The target is the molluscan EKC/KEOPS complex subunit TPRKB.

Target sequence: MAAKTINNEIYPDSTITLALFRDVDNTKEIRQCVMDGQFEAAILKSSMIVDPFQVVIAANKAVHQSRVTKTMTKNVHTEILYNLSPTKNISDSFRKFGAGDNDTSVFIAIIDDADHKTFNIVKKTVNGKLVDVNEVSELTDLVAVKKIYKLTDEEMKRSPLDSIVTRIAAKDIMTV

Starting nanobody binder, numbered sequentially along the chain: EVQLVESGGGLVQAGGSLRLSCVASGIRVRTASLAWYRQPPGNERDWVATILGENLQYADSVKGRFTVSRDNAKNTLYLQMNSLEPEDTATYYCWDDFRFIWGQGTLVTVSS

Predicted structure:
């Protein structure tokens, strides 16, 4: 059971580290640590994630935005939450894609942590069990995913992942 | 301890104005990402406005009528509501985007 680190194919000096924790009892404290600047990470609502690739796409978009333009939000990690959302509503994006206080699982994303310095701090902070990131499919709330992403019955049958990734990629093109 | 406390609600005639306040403690409004939500009777909470740094966002239904602002010295978030309509009747809540904290709410009733 380990974190998964992936290189960014467009920006080869950038990485994303993903980790999934189950049986978490201190999500509020974890979010407080990020808010206080003890470490930088995205603390994602596992139930809204169908596959780790969904997060990779949102994170790669956030890295691109931070290098080419300005982020819409405070930093590259908060931009991941914004990019996961199908809408440009900042507050709703954070509310719907950020881990809530009573969530018993969290999906963690960390930009540029190849040496695991930040991940080791996260691992000490989280009261929970580190599991394989691919277990997130067991935690997905497909009813909520369908509702929030406005997926059709056909999209749900074929590939909710592909439809979600398309919505994330197309968000900035489809304005207003 | 982080708290958000709303005030300024009340009864107002259609076309009138109100200013809501959200006094924060335990956080600094200057650097926070804050929002106003409202809950019409018998309905879910709907997003109204967001302020994050220089980014201001408004729901289409309030754009041009409502203005969000902050006073850093008083650590207070404001919602100026003009040209109020009966459809604006709701309990208005202050929300911290990152800390996931709601205030207690303040009731606004717009009579025709």
């Amino acid at each position: 059971m380990a974190a998964k680190t992936i290189n960014n194919e467009i920006y080869p000096d950038s990485t994303i580290t993903l980790a999934l924790f189950r049986d978490v009892d201190n999500t509020k404290e974890i979010r407080q640590c990020v808010m206080d600047g003890q470490f930088e990470a995205a603390i994602l609502k596992s139930s809204m994630i169908v596959d780790p690739f969904q997060v990779v796409i949102a994170a790669n978009k956030a890295v691109h935005q931070s290098r080419v333009t300005k982020t819409m939000t405070k930093n590259v990690h908060t931009e991941i939450l914004y990019n996961l959302s199908p809408t440009k509503n900042i507050s709703d994006s954070f509310r719907k894609f950020g881990a809530g206080d009573n969530d018993t699982s969290v999906f963690i994303a960390i930009i540029d942590d190849a040496d695991h310095k930040t991940f080791n701090i996260v691992k000490k902070t989280v009261n929970g069990k580190l599991v394989d990131v691919n277990e997130v499919s067991e935690l997905t709330d497909l009813v909520a995913v369908k509702k929030i992403y406005k997926l059709t019955d056909e999209e749900m049958k074929r590939s909710p992942l592909d439809s979600i990734v398309t919505r994330i990629a197309a968000k900035d093109i489809m304005t207003v | 301890e982080v708290q958000l406390v709303e005030s300024g609600g009340g009864l107002v005639q259609a076309g009138g104005s109100l200013r809501l306040s959200c006094v924060a403690s335990g956080i600094r409004v200057r650097t926070a990402s804050l929002a106003w939500y409202r809950q019409p009777p018998g309905n879910e909470r709907d997003w109204v406005a967001t302020i994050l740094g220089e980014n201001l966002q408004y729901a289409d239904s309030v754009k041009g009528r409502f203005t969000v602002s902050r006073d850093n010295a008083k650590n207070t978030l404001y919602l100026q509501m003009n040209s109020l309509e009966p459809e604006d009747t709701a309990t208005y809540y202050c929300w911290d985007d990152f800390r996931f904290i709601w205030g207690q709410g303040t009731l606004v009733t717009v009579s025709s």

All structures and binding effects here are computed predictions, and experiments might show otherwise.

## Mutant 1

A35→Y/L52→A ranks far worse than the starting design. Originally, binder A35 just grazes target S91 and binder L52 rests against target I90. The mutant cannot be placed reliably; tyrosine may crowd the serine, while alanine may give up nonpolar contact.

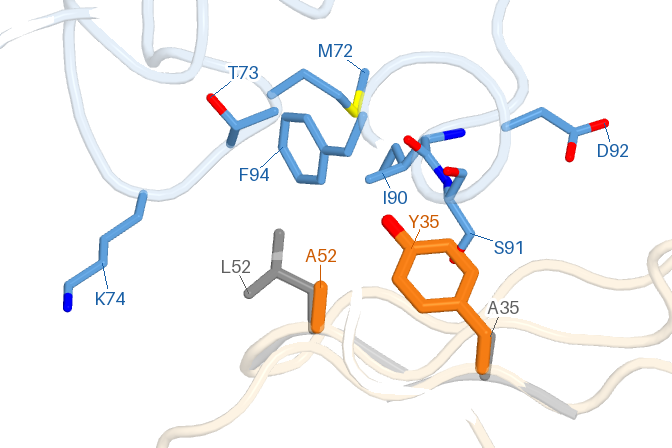
L52→A/A35→Y overlaid on the earlier pose, with old side chains gray, new ones orange and target residues, including I90 and S91, blue. Each close-up shows one of several predicted models, with close polar atoms joined by dashes; the discussion ignores those that don't recur across predictions.

## Mutant 2

T50→G/Q57→A is predicted to destabilize the complex greatly. In the binder's CDR2, T50 hydrogen-bonds to target S91, and Q57 to the backbone of target K88 and I90. No dependable pose emerges, plausibly because neither new side chain can make these bonds.

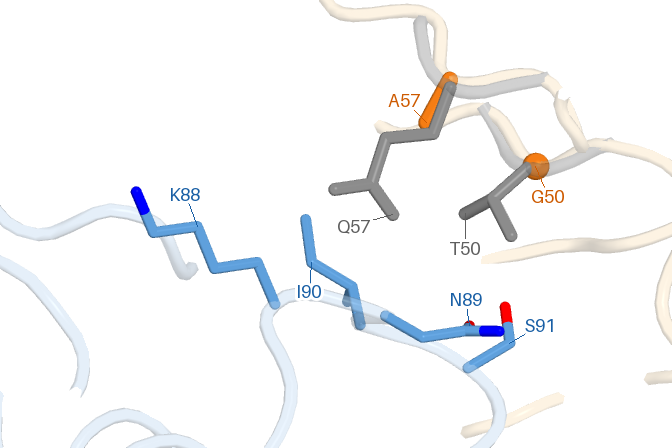
Q57→A/T50→G overlaid on the earlier pose beside target K88, I90 and S91.

## Mutant 3

With Q57→D/D97→L, the modelled interaction gets much weaker. The binding geometry is uncertain, but aspartate lacks glutamine's reach and hydrogen-bond donor, and leucine cannot reproduce the bond from binder D97 to target S91.

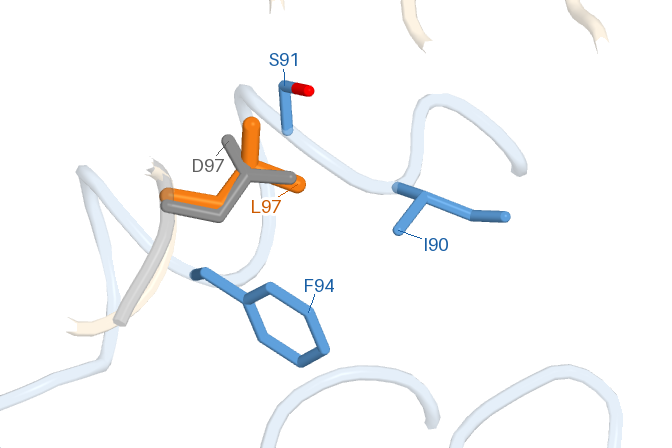
D97→L overlaid on the earlier pose near target S91 and F94.

## Mutant 4

R28→T/L52→I ranks worse, so the starting design remains the running best. Binder position 28 makes no lasting contact either way. Isoleucine still meets target I90, but binder Y37 loses its packing against target S91, perhaps because the altered branching shifts the fit.

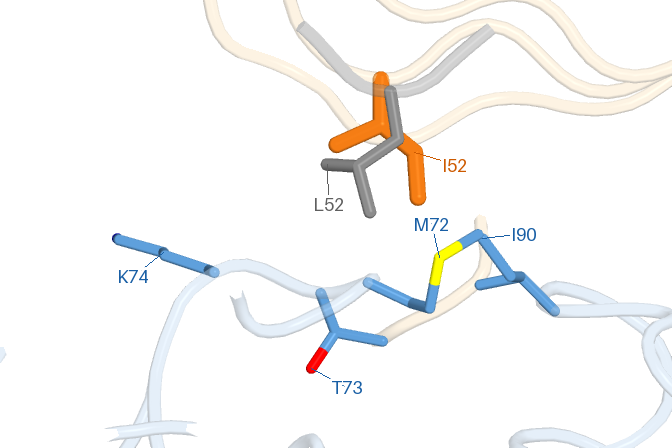
L52→I with target M72, T73, K74 and I90.

## Mutant 5

N55→K/F98→Y is predicted to stabilize the complex and becomes the running best. Binder K55 lies against target M72, which asparagine only brushed. Binder Y98 keeps the ring's contacts with target M35 and F94, adds K74 and T78, and hydrogen-bonds to the K74 backbone. The added hydroxyl probably anchors the ring at the edge of a nonpolar patch, though either mutation could supply the gain.

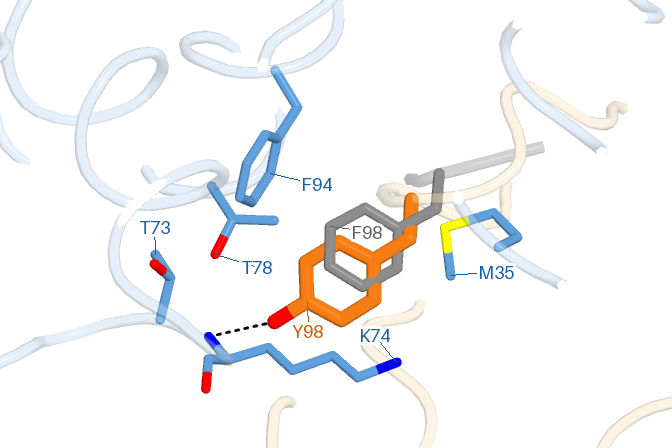
F98→Y among target M35, K74, T78 and F94.

## Mutant 6

D97→E/Y98→D ranks far below the new running best and gives no trustworthy pose. Glutamate may be too long to preserve the bond to target S91, and aspartate puts a charge where an aromatic ring covered target M35 and F94.

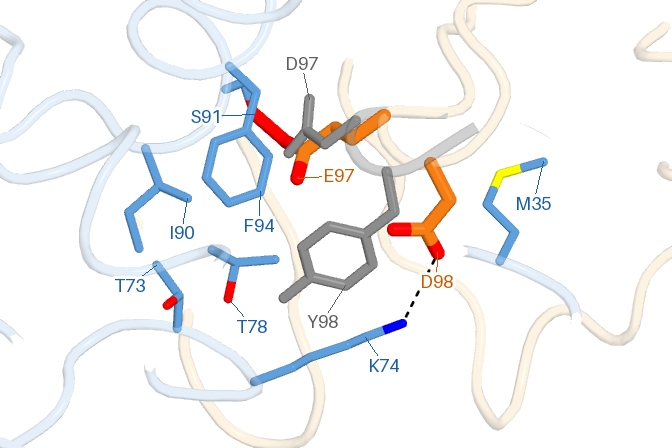
Y98→D/D97→E near target M35, K74, S91 and F94.

## Mutant 7

The modelled interaction weakens sharply with S33→W/Q57→F. Binder S33 sits at the edge of target I90, where tryptophan may not fit, and phenylalanine cannot replace glutamine's bonds to the target backbone. Without a reliable pose, both explanations are tentative.

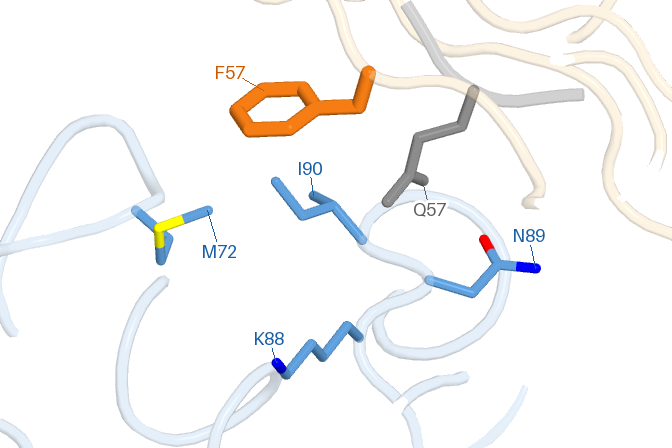
Q57→F beside target K88, N89 and I90.

## Mutant 8

G53→D/D97→N ranks better, and both mutations carry forward. Binder position 53 has no persistent contact before or after. Binder N97, similar in shape to aspartate, keeps the hydrogen bond to target S91 and the packing against S91 and F94. Binder F100 loses contact with target A99 and G100, so the contacts do not explain the gain.

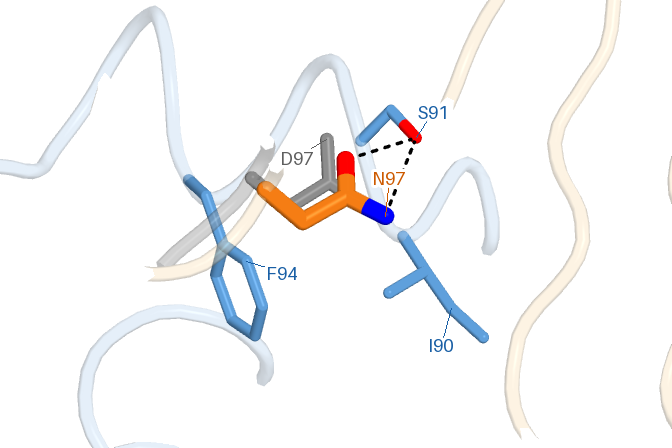
D97→N with target I90, S91 and F94.

## Mutant 9

T50→P/Y98→F/F100→Y is predicted to destabilize the complex severely, leaving its arrangement unresolved. The first two mutations remove the hydroxyls available to target S91 and the K74 backbone, a likely cost. Proline may also distort the binder's strand, and the effect of binder Y100 cannot be separated.

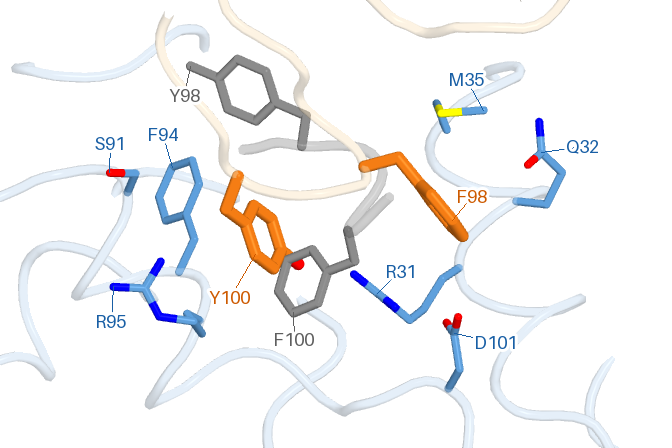
Y98→F/F100→Y near target R31, M35, F94 and R95.

## Mutant 10

R28→T/N97→D/F100→M strengthens the modelled interaction and takes over as the running best. Binder T28 makes no steady contact, and the restored D97 still bonds to target S91. Binder M100 keeps target R31 and G98, gives up F94 and R95, and gains A99. A flexible side chain may suit this target loop, but the three mutations share the result.

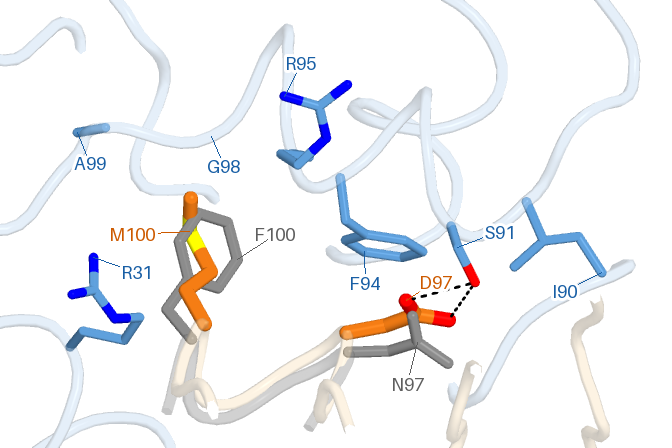
F100→M/N97→D with target R31, S91, F94, G98 and A99.

## Mutant 11

K55→N/Y98→F ranks worse. Binder F98 retains the ring's packing but loses the bond to the target K74 backbone, while binder N55 trades packing against target M72 for a backbone hydrogen bond. Binder Y37 also loses its bond to the target D92 backbone. This reversal of mutant 5 supports the lysine and tyrosine as a pair.

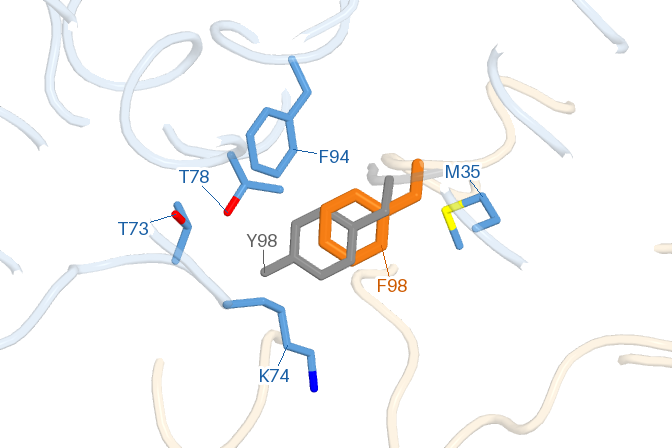
Y98→F among target M35, K74, T78 and F94.

## Mutant 12

For K55→R/D97→H, a large destabilization is predicted. Arginine keeps contact with target M72 and adds a bond to its backbone, whereas histidine stays against target S91 and F94 without the S91 hydrogen bond. Binder M100 also slips off target G98 and A99. The bulkier histidine seems the likelier cause.

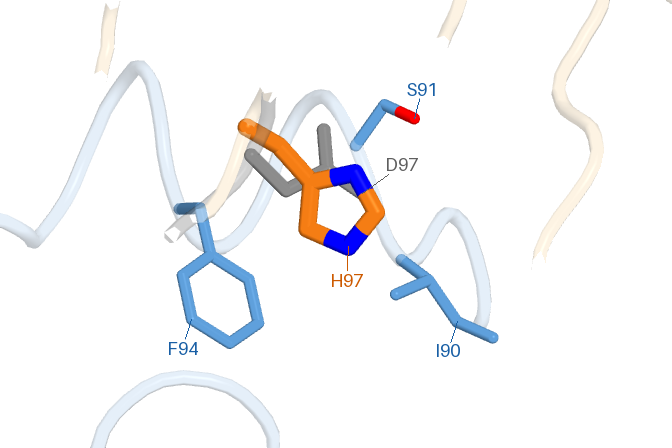
D97→H beside target I90, S91 and F94.

## Mutant 13

A35→S/L52→S/D97→S ranks much worse, with no convincing placement. Binder A35 and L52 only skim the target in the running best, so suspicion falls on position 97, where serine may be too short to bond to target S91.

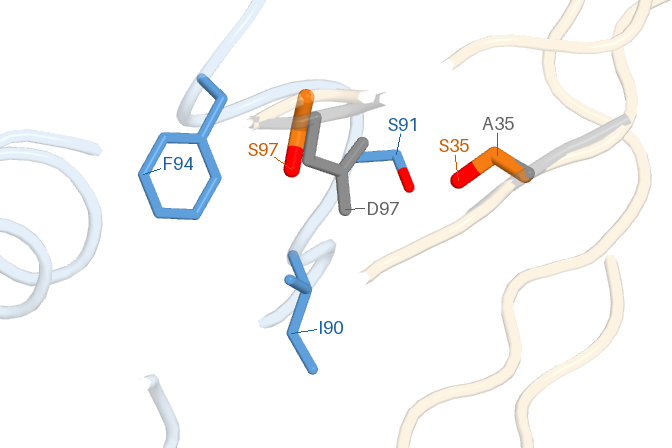
D97→S/A35→S overlaid on the earlier pose near target I90, S91 and F94.

## Mutant 14

L34→I/T50→H makes the modelled interaction far weaker. Binder position 34 loses only a marginal contact. Binder H50 leans on target I90 instead of bonding to S91, and binder Q57 loses both its packing and its backbone bond with target I90. Binder K55 also leaves target M72, suggesting that the larger ring displaces CDR2.

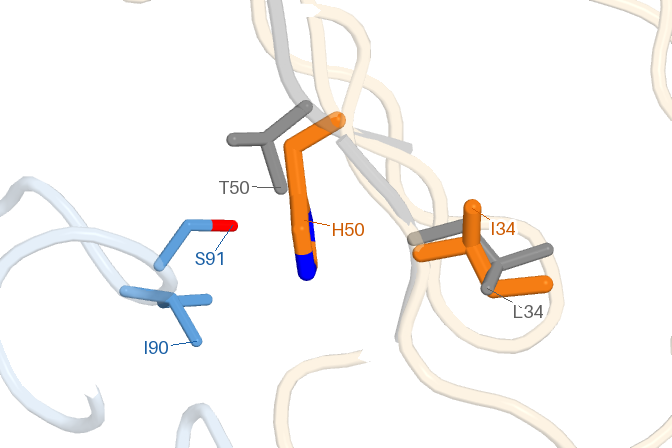
T50→H/L34→I with target I90 and S91.

## Mutant 15

D97→S/Y98→V/R99→T is predicted to destabilize the complex substantially. Serine loses target S91, and valine keeps target M35 but no longer reaches K74, T78 or F94. Threonine preserves arginine's contact with target M35 and its main-chain bond to target R31. The shortening at binder 97 and 98 probably outweighs the new contacts, including a salt bridge from binder E44 to target K147.

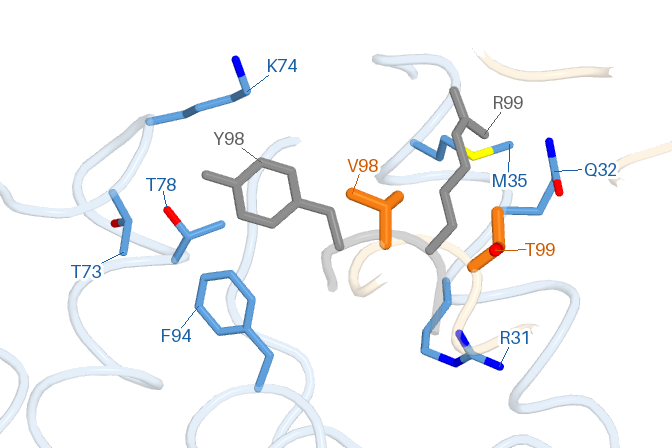
Y98→V/R99→T near target R31, M35, K74 and F94.

## Mutant 16

W95→F/Y98→W/M100→V ranks far worse. Binder F95 still lies against target R95. Binder W98 covers target M35 and F94 but loses K74 and T78, and binder V100 retains only target R31. A larger ring apparently cannot stand in for tyrosine, although the short valine could also be responsible.

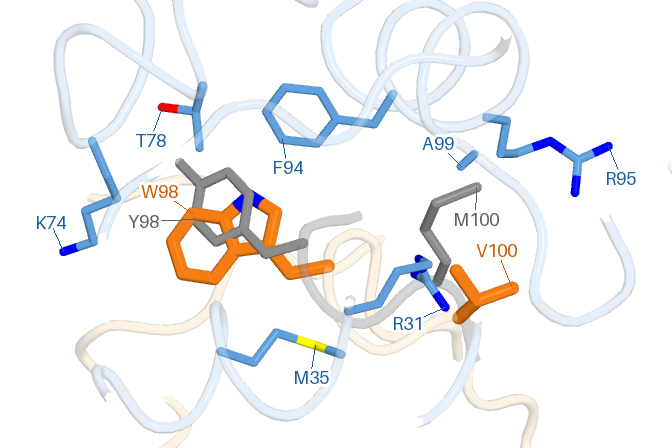
Y98→W/M100→V with target R31, M35, K74, F94 and A99.

## Mutant 17

With L34→F/R99→V, the modelled interaction becomes much weaker and the pose is undetermined. Binder L34 hardly meets the target, so phenylalanine may instead disturb the nanobody's core. Valine could alter how binder position 99 meets target R31 and M35, though similarly branched threonine kept those contacts.

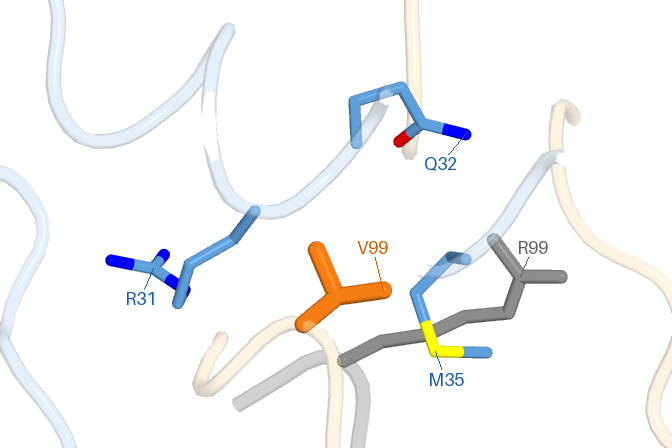
R99→V beside target R31, Q32 and M35.

## Mutant 18

L52→I/M100→F ranks worse. Binder I52 grazes only target I90, whereas leucine also brushed M72 and T73. Binder F100 regains target F94, R95 and G100 but loses A99. The result fits a preference for methionine despite the ring's broader contact, but L52→I also appears in the weaker mutant 4.

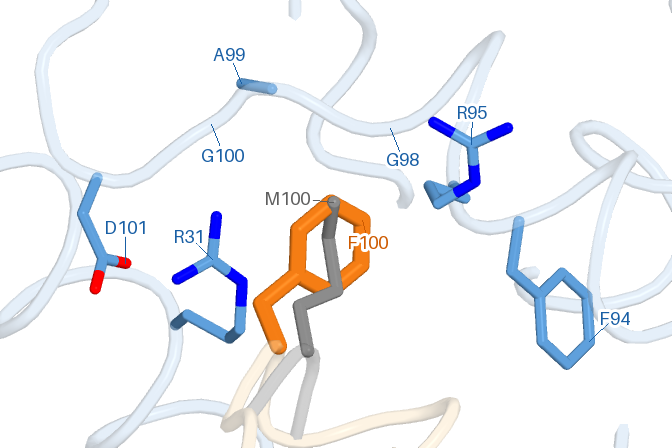
M100→F among target R31, F94, R95, G98, A99 and G100.

## Overall best and lessons

Mutant 10 is the overall best and ranks far better than the start. It carries R28→T/G53→D/N55→K/F98→Y/F100→M.

Final sequence: EVQLVESGGGLVQAGGSLRLSCVASGITVRTASLAWYRQPPGNERDWVATILDEKLQYADSVKGRFTVSRDNAKNTLYLQMNSLEPEDTATYYCWDDYRMIWGQGTLVTVSS

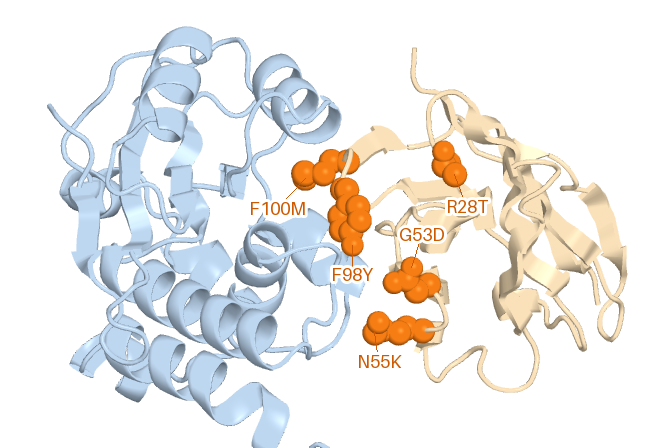
The final complex, with the target pale blue, the binder pale orange and side chains that differ from the start as orange spheres.

The predictions favor closely fitted polar side chains around target K88 to D92. On the binder, this means a small hydroxyl at 50 and aspartate or asparagine at 97, both bonding to target S91, and glutamine at 57 reaching the target backbone. Binder Y37, W47, W95 and W102 provide an aromatic surface against target N89, S91 and R95, though only W95 is varied here.

Around target M35 and F94, they favor tyrosine at binder 98, which combines ring packing with a backbone hydrogen bond, together with lysine at 55 against target M72. Methionine at binder 100, beside target R31, G98 and A99, is a more tentative preference. Binder T28 and D53 have no evident interface role.

The predictions disfavor designs that remove the hydrogen-bonding groups at binder 50, 57, 97 or 98, change the size of 97, add bulk at 33 to 35, or replace L52. Because every mutant combines mutations, these preferences are inferred from patterns rather than isolated effects.